User: The target is a single-stranded DNA-binding protein from Amedibacterium intestinale, and the binder is a 73-residue minibinder.

Target sequence: MNLSVFVGNVKEKPELMETPNGKFYAKVVISVERAFQNSEGITERDDIEFIFWNGLAKPFVDGVEKGSIVSVKARVQSRKYKNTKKETKLDYEFIVEKYSILVDKK

Starting binder: ERIYRVTFNARVEDPGGVASVYAAQESTDLDELIRIVRKLIDFVLDDDDPDYREKFEALARALREVLEELESQ

Where is the site?

Model: It lies mostly on the target's strands, around M1 to N9, I69 to K73 and K98 to V103, with a patch at E33 to A35. The binder lays its second strand alongside the target's first and brings its helices against the neighbouring surface. All structures and outcomes here are model predictions, untested by experiment.

User: Say whether mutating the binder from S to V at position 20 and F to Y at position 56 hurts or helps predicted binding.

Model: It hurts badly. In the parent sequence, strand residue S20 pairs with the backbone of target L3 and V5 and hydrogen-bonds to target S4, while helix residue F56 rests against target L3, V5 and K73. Removing one hydroxyl or burying another could be costly, but the mutant's placement is too uncertain to tell.

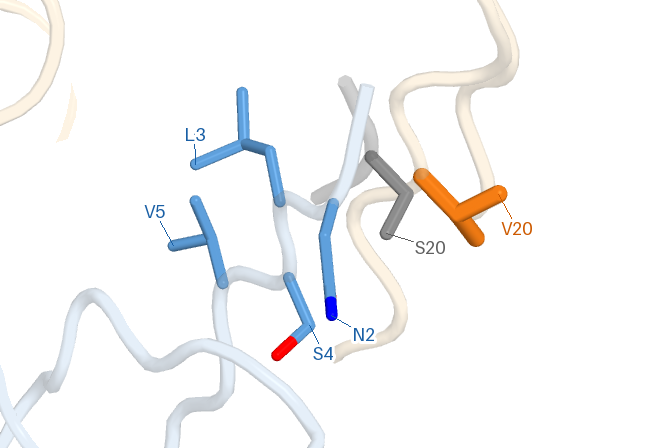
S to V at position 20 near target N2 to V5, with the old side chain gray, the new orange and target residues blue. Each close-up shows one of several predicted models, with close polar atoms joined by dashes; the discussion ignores those that don't recur across predictions.

User: Are D to Q at position 46 and Y to F at position 52 harmful or helpful to the modelled complex?

Model: Very harmful, and no reliable binding arrangement emerges. The binder's loop residue D46 forms a salt bridge with target K98, which neutral glutamine cannot. Its Y52, in the second helix, touches target M1 and L3 and hydrogen-bonds to the M1 backbone. Either change may be responsible.

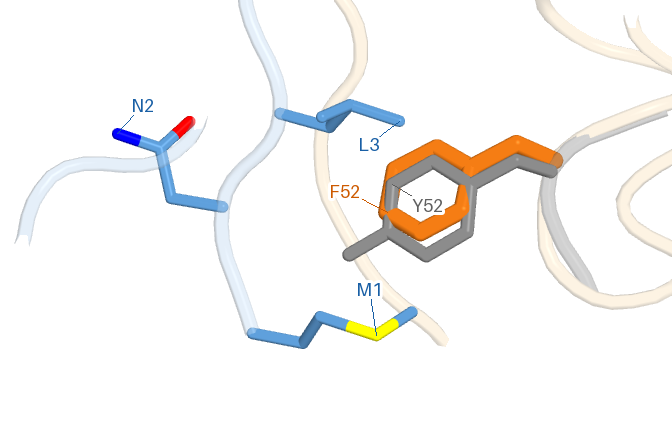
Y to F at position 52 beside target M1, N2 and L3.

User: Is predicted binding diminished with R to H at position 5 and S to Q at position 20?

Model: Yes, diminished. On the binder's first strand, H5 loses arginine's salt bridge to target E33. Q20 preserves the strand pairing but only leans on target S4, without a hydrogen bond. The bridge from binder D48 to target K98 also goes, so weaker polar pairing is a plausible cause.

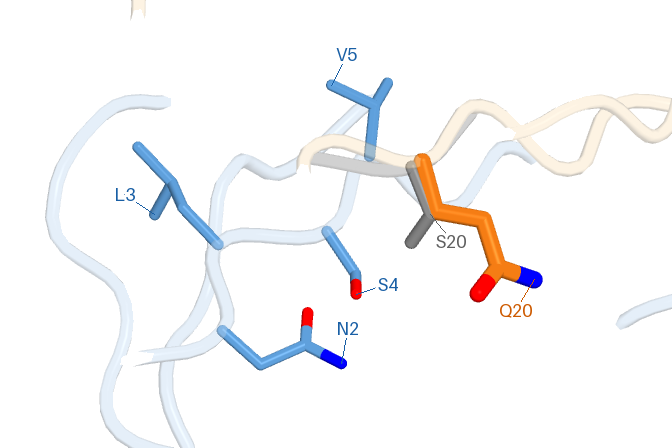
S to Q at position 20 beside target N2 to V5.

User: Are V to T at position 18 and Y to R at position 52 predicted to strengthen or weaken binding?

Model: They are predicted to strengthen it, and this mutant becomes the parent sequence. T18 keeps the pairing with target M1 and L3 and adds a backbone hydrogen bond with target N2. R52 gives up tyrosine's hydrogen bond but still covers target M1 and L3, and reaches target E97 with a salt bridge. Binder G16 now pairs with target M1, and binder N9 meets target A35. Together these gains seem to outweigh losing the binder's D48 bridge.

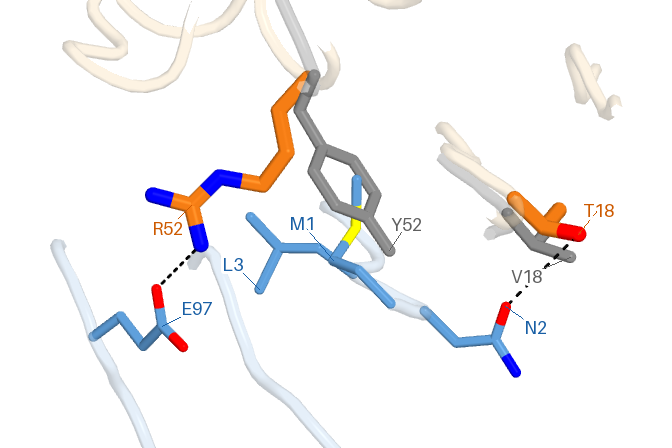
V to T at position 18 and Y to R at position 52, with target M1, N2, L3 and E97.

User: Do N to L at position 9 and V to L at position 21 improve complementarity at the interface?

Model: No, predicted binding worsens sharply. L9 slips off target A35, while L21 touches target V5 as valine does. Binder Y22 gains contacts with target V32 to R34, but binder G16 and T18 lose hydrogen bonds to target M1 and N2. This suggests the paired strand shifts unfavorably.

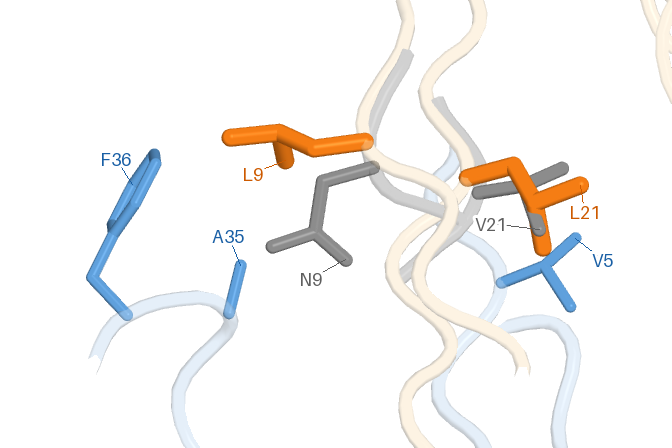
V to L at position 21 and N to L at position 9, with target V5, A35 and F36.

User: Say whether N to E at position 9, F to D at position 43 and E to A at position 69 hurt or help predicted binding.

Model: They hurt greatly. F43, in the binder's first helix, nestles among target V5, S71 to K73 and K98 to S100. Aspartate hydrogen-bonds to target S71 and S100 but gives up the ring's broad packing, the likeliest cost. Binder E9 only grazes target A35, and binder position 69 has no stable contact either way.

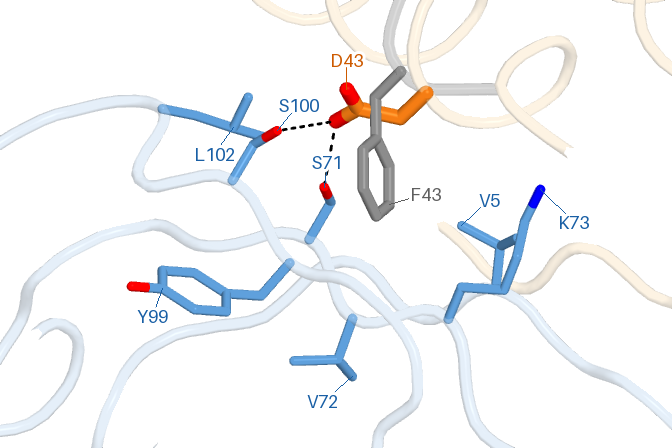
F to D at position 43 among target V5, S71 to K73, Y99, S100 and L102.

User: Are A to P at position 23 and K to N at position 39 harmful or helpful to the modelled complex?

Model: Severely harmful, with the binder's position left in doubt. Its A23 sits against target V7, and its K39 lies along target L102. Proline lacks a backbone NH and may distort the pairing strand, while asparagine offers less hydrocarbon than lysine.

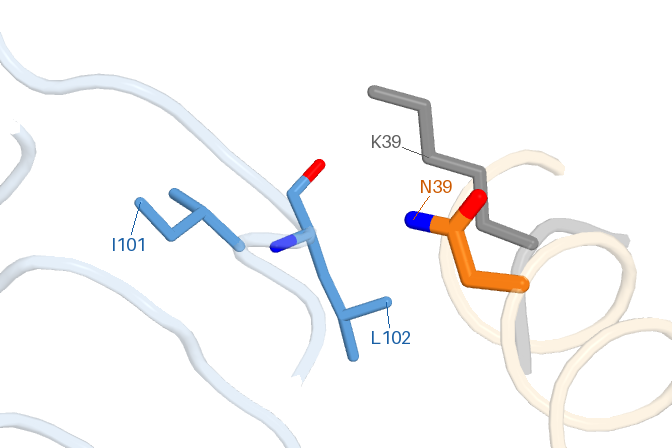
K to N at position 39, overlaid on the parent's pose beside target I101 and L102.

User: Is predicted binding diminished with E to R at position 32 and F to Y at position 43?

Model: Yes, greatly, and the mutant cannot be placed with confidence. Helix residue E32 only brushes target V103, whereas F43 is closely surrounded. Its pocket may lack room for a hydroxyl, though the charge reversal could also matter.

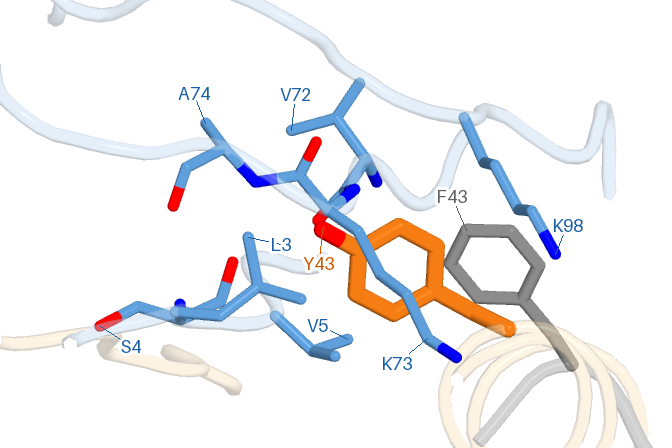
F to Y at position 43, overlaid on the parent's pose among target L3 to V5, V72 to A74 and K98.

User: Are E to S at position 32 and F to I at position 43 predicted to strengthen or weaken binding?

Model: They are predicted to weaken it. S32 merely skims target D104 and K105. I43 stays in the pocket but misses target V5 and S100, and binder D46 loses a backbone hydrogen bond with target K98. Despite some new packing nearby, a branched hydrophobe seems an incomplete substitute for the ring.

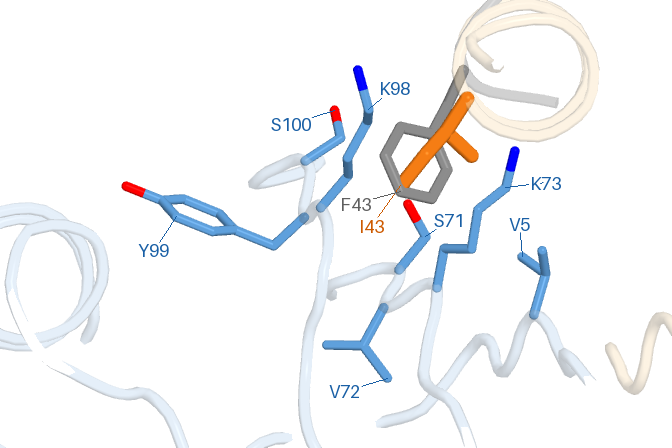
F to I at position 43 among target V5, S71 to K73 and K98 to S100.

User: Do G to N at position 16 and Q to P at position 25 improve complementarity?

Model: No, predicted binding is much worse. Loop residue N16 retains glycine's backbone bond to target M1. Strand residue Q25 lies against target V7 and I69 and hydrogen-bonds to target N9, and proline loses all of this, making it the stronger suspect.

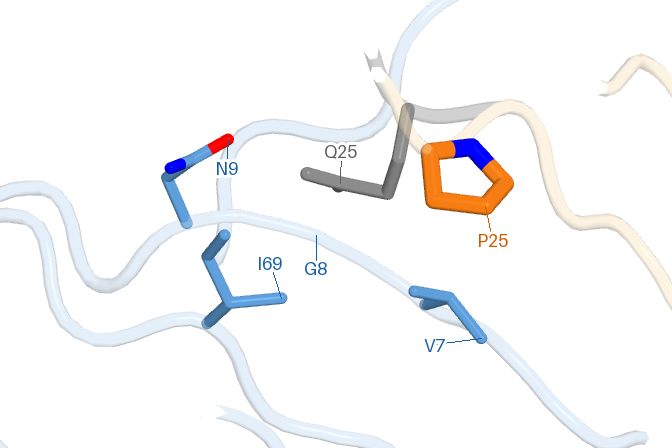
Q to P at position 25 near target V7, G8, N9 and I69.

User: Say whether N to M at position 9 and K to L at position 39 hurt or help predicted binding.

Model: Neither, so the parent sequence stays. M9 still touches target A35, and L39 still touches target L102. Leucine can presumably stand in for lysine's hydrocarbon stem, suggesting that the charge is dispensable here.

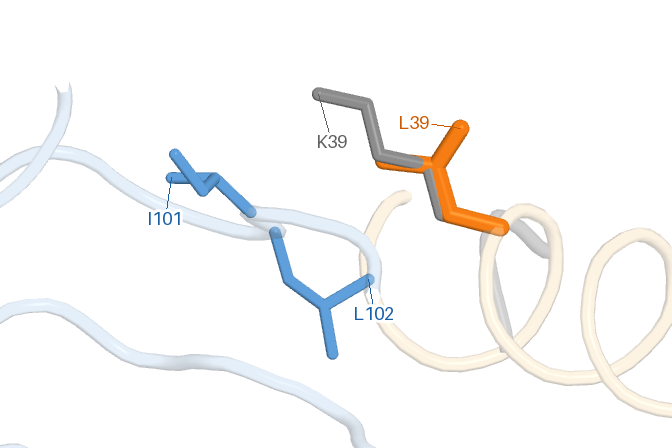
K to L at position 39 beside target I101 and L102.

User: Are D to E at position 47, A to I at position 58 and A to S at position 62 harmful or helpful to the modelled complex?

Model: Helpful, and all are carried forward. Loop residue E47 keeps aspartate's salt bridge to target K73, perhaps with a more comfortable reach. I58 and S62, in the second helix, make no lasting target contact, so the contacts alone do not explain the gain.

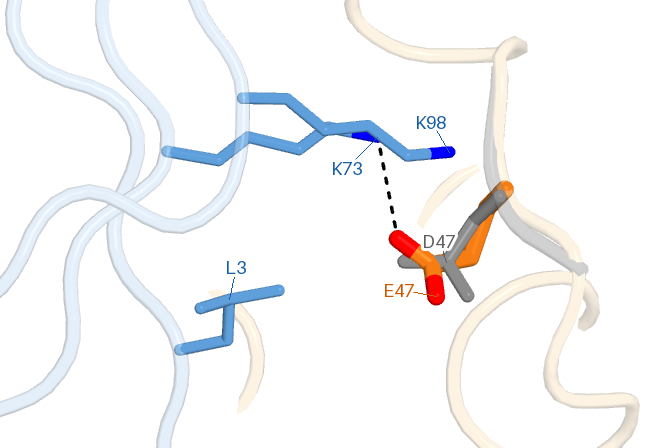
D to E at position 47 with target L3, K73 and K98.

User: Is predicted binding diminished with V to I at position 44 and R to M at position 52?

Model: No, it is enhanced, and this mutant is the new parent sequence. I44 keeps its backbone hydrogen bond with target K73 and now reaches target V5. M52 surrenders the bridge to target E97 but still lies against target M1 and L3. Binder D48 regains target K98, and binder I36 and D49 pick up target L102 and M1, although a few other contacts fade. A better nonpolar fit may underlie the gain.

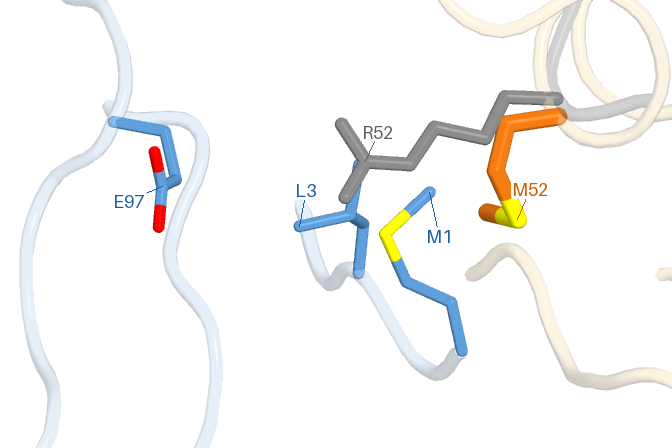
R to M at position 52 with target M1, L3 and E97.

User: Are R to F at position 5, A to V at position 23 and F to S at position 43 predicted to strengthen or weaken binding?

Model: They are predicted to weaken it substantially. F5 cannot bridge to target E33, and S43 replaces the ring's packing with a hydrogen bond to target S71. V23 still meets target V7, so the lost charge pair and underfilled pocket are the likelier causes.

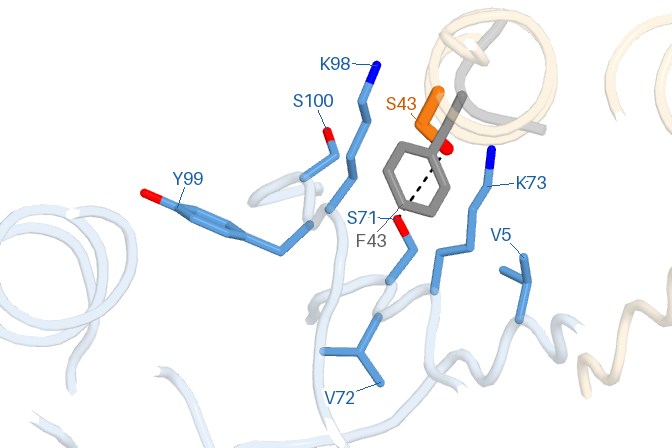
F to S at position 43 among target V5, S71 to K73 and K98 to S100.

User: Do I to R at position 44 and E to D at position 47 improve complementarity?

Model: No, predicted binding falls steeply. R44 loses target V5 and scarcely reaches target K73, while D47 keeps its salt bridge. The binder's neighbouring D46, D48 and D49 all lose contacts. A long positive side chain near target K73 and K98 may unsettle this acidic loop.

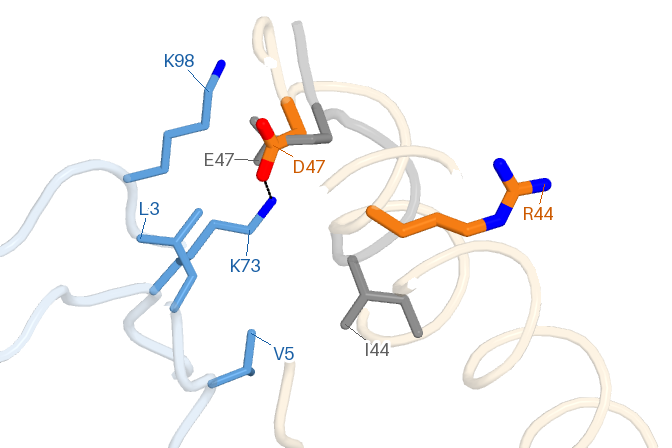
E to D at position 47 and I to R at position 44, with target L3, V5, K73 and K98.

User: Say whether N to E at position 9, A to Q at position 10 and G to N at position 16 hurt or help predicted binding.

Model: Neither, and they are not kept. E9 loosens the contact with target A35, Q10 stays off the interface like alanine, and N16 maintains the backbone bond to target M1. This tolerance supports suspecting the accompanying mutations in the earlier mutants with binder E9 or N16.

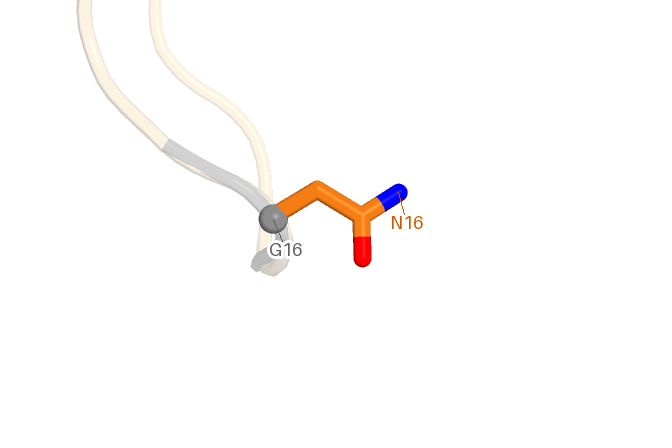
G to N at position 16, with no target residue near enough to draw.

User: Are F to E at position 43, I to V at position 44 and F to H at position 56 harmful or helpful to the modelled complex?

Model: Extremely harmful, leaving no trustworthy pose. In the parent sequence, all these side chains converge on target V5. Making the rings charged or polar while shortening isoleucine probably dismantles that hydrophobic cluster.

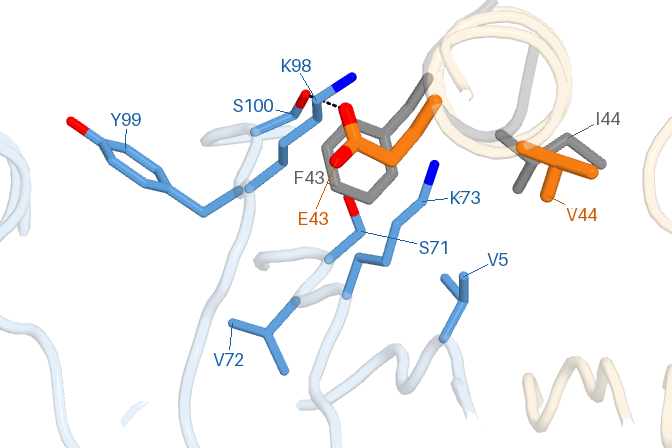
F to E at position 43 and I to V at position 44, with target V5, S71 to K73 and K98 to S100.

User: Is predicted binding diminished with E to G at position 1 and E to A at position 68?

Model: No, it is essentially unchanged, and the parent sequence remains. These positions, at the binder's N-terminus and late in its second helix, have no persistent target contact before or after.

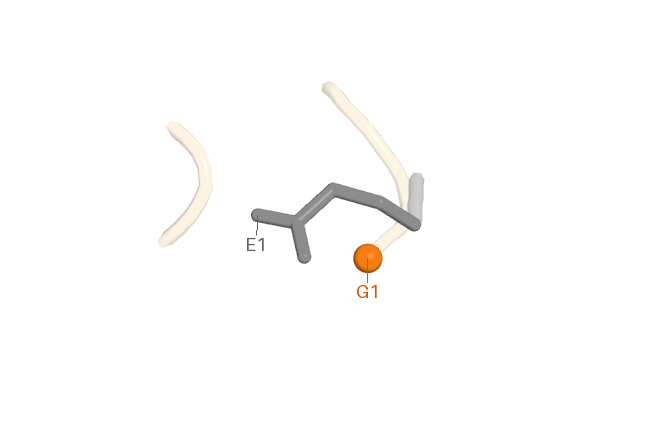
E to G at position 1, with no target residue close enough to show.

User: Are R to Y at position 5 and T to R at position 18 predicted to strengthen or weaken binding?

Model: They are predicted to weaken it. Y5 forfeits the salt bridge to target E33. R18 preserves the backbone bonds but lacks threonine's side-chain hydrogen bond to target N2. Either loss could contribute.

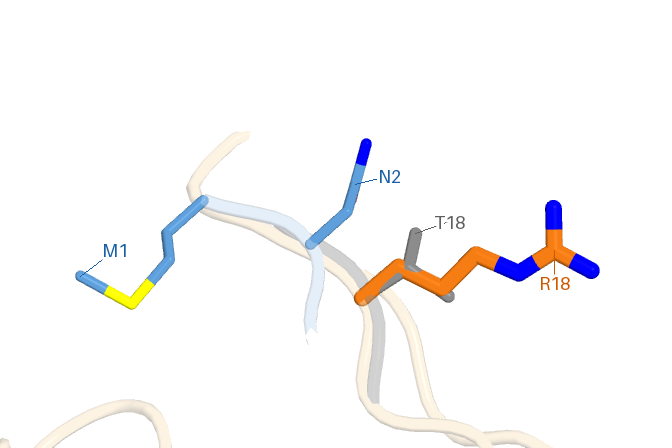
T to R at position 18 beside target M1 and N2.

User: Which design is best overall, and what does this target want?

Model: The best carries T18, I44, E47, M52, I58 and S62, and is predicted to bind far better than the start, with a confidently modelled interface.

Final binder: ERIYRVTFNARVEDPGGTASVYAAQESTDLDELIRIVRKLIDFILDEDDPDMREKFEILARSLREVLEELESQ

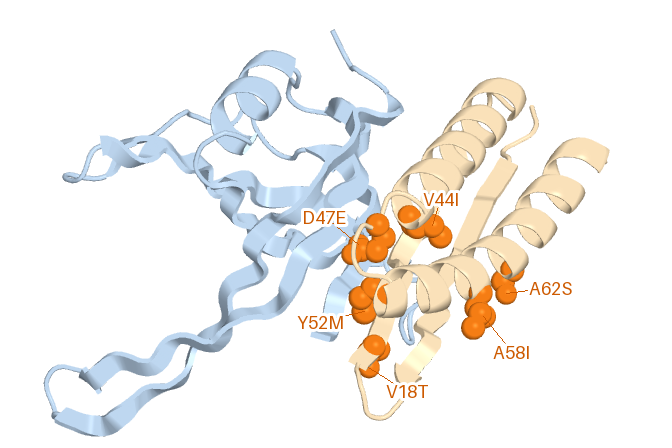
The final complex, with the target pale blue, the binder pale orange and side chains that differ from the start as orange spheres.

The predictions favor a binder strand that pairs with target M1 to V7, with small hydroxyl-bearing side chains at binder positions 18 and 20 and glutamine at 25. They favor a hydrophobic cluster around target M1, L3 and V5, built from binder F43, I44, M52 and F56. Charges work best at its edges: binder R5 opposite target E33, and the binder's acidic D46, E47 and D48 opposite target K73 and K98. Binder positions 1, 9, 10, 16, 39 and 68 tolerate some change.

Because the mutations come in groups, individual effects remain inferences. Even so, the predictions argue against proline in the pairing strand, arginine at binder position 44, removing the binder's R5, and replacing its F43 with anything smaller, charged or hydroxylated.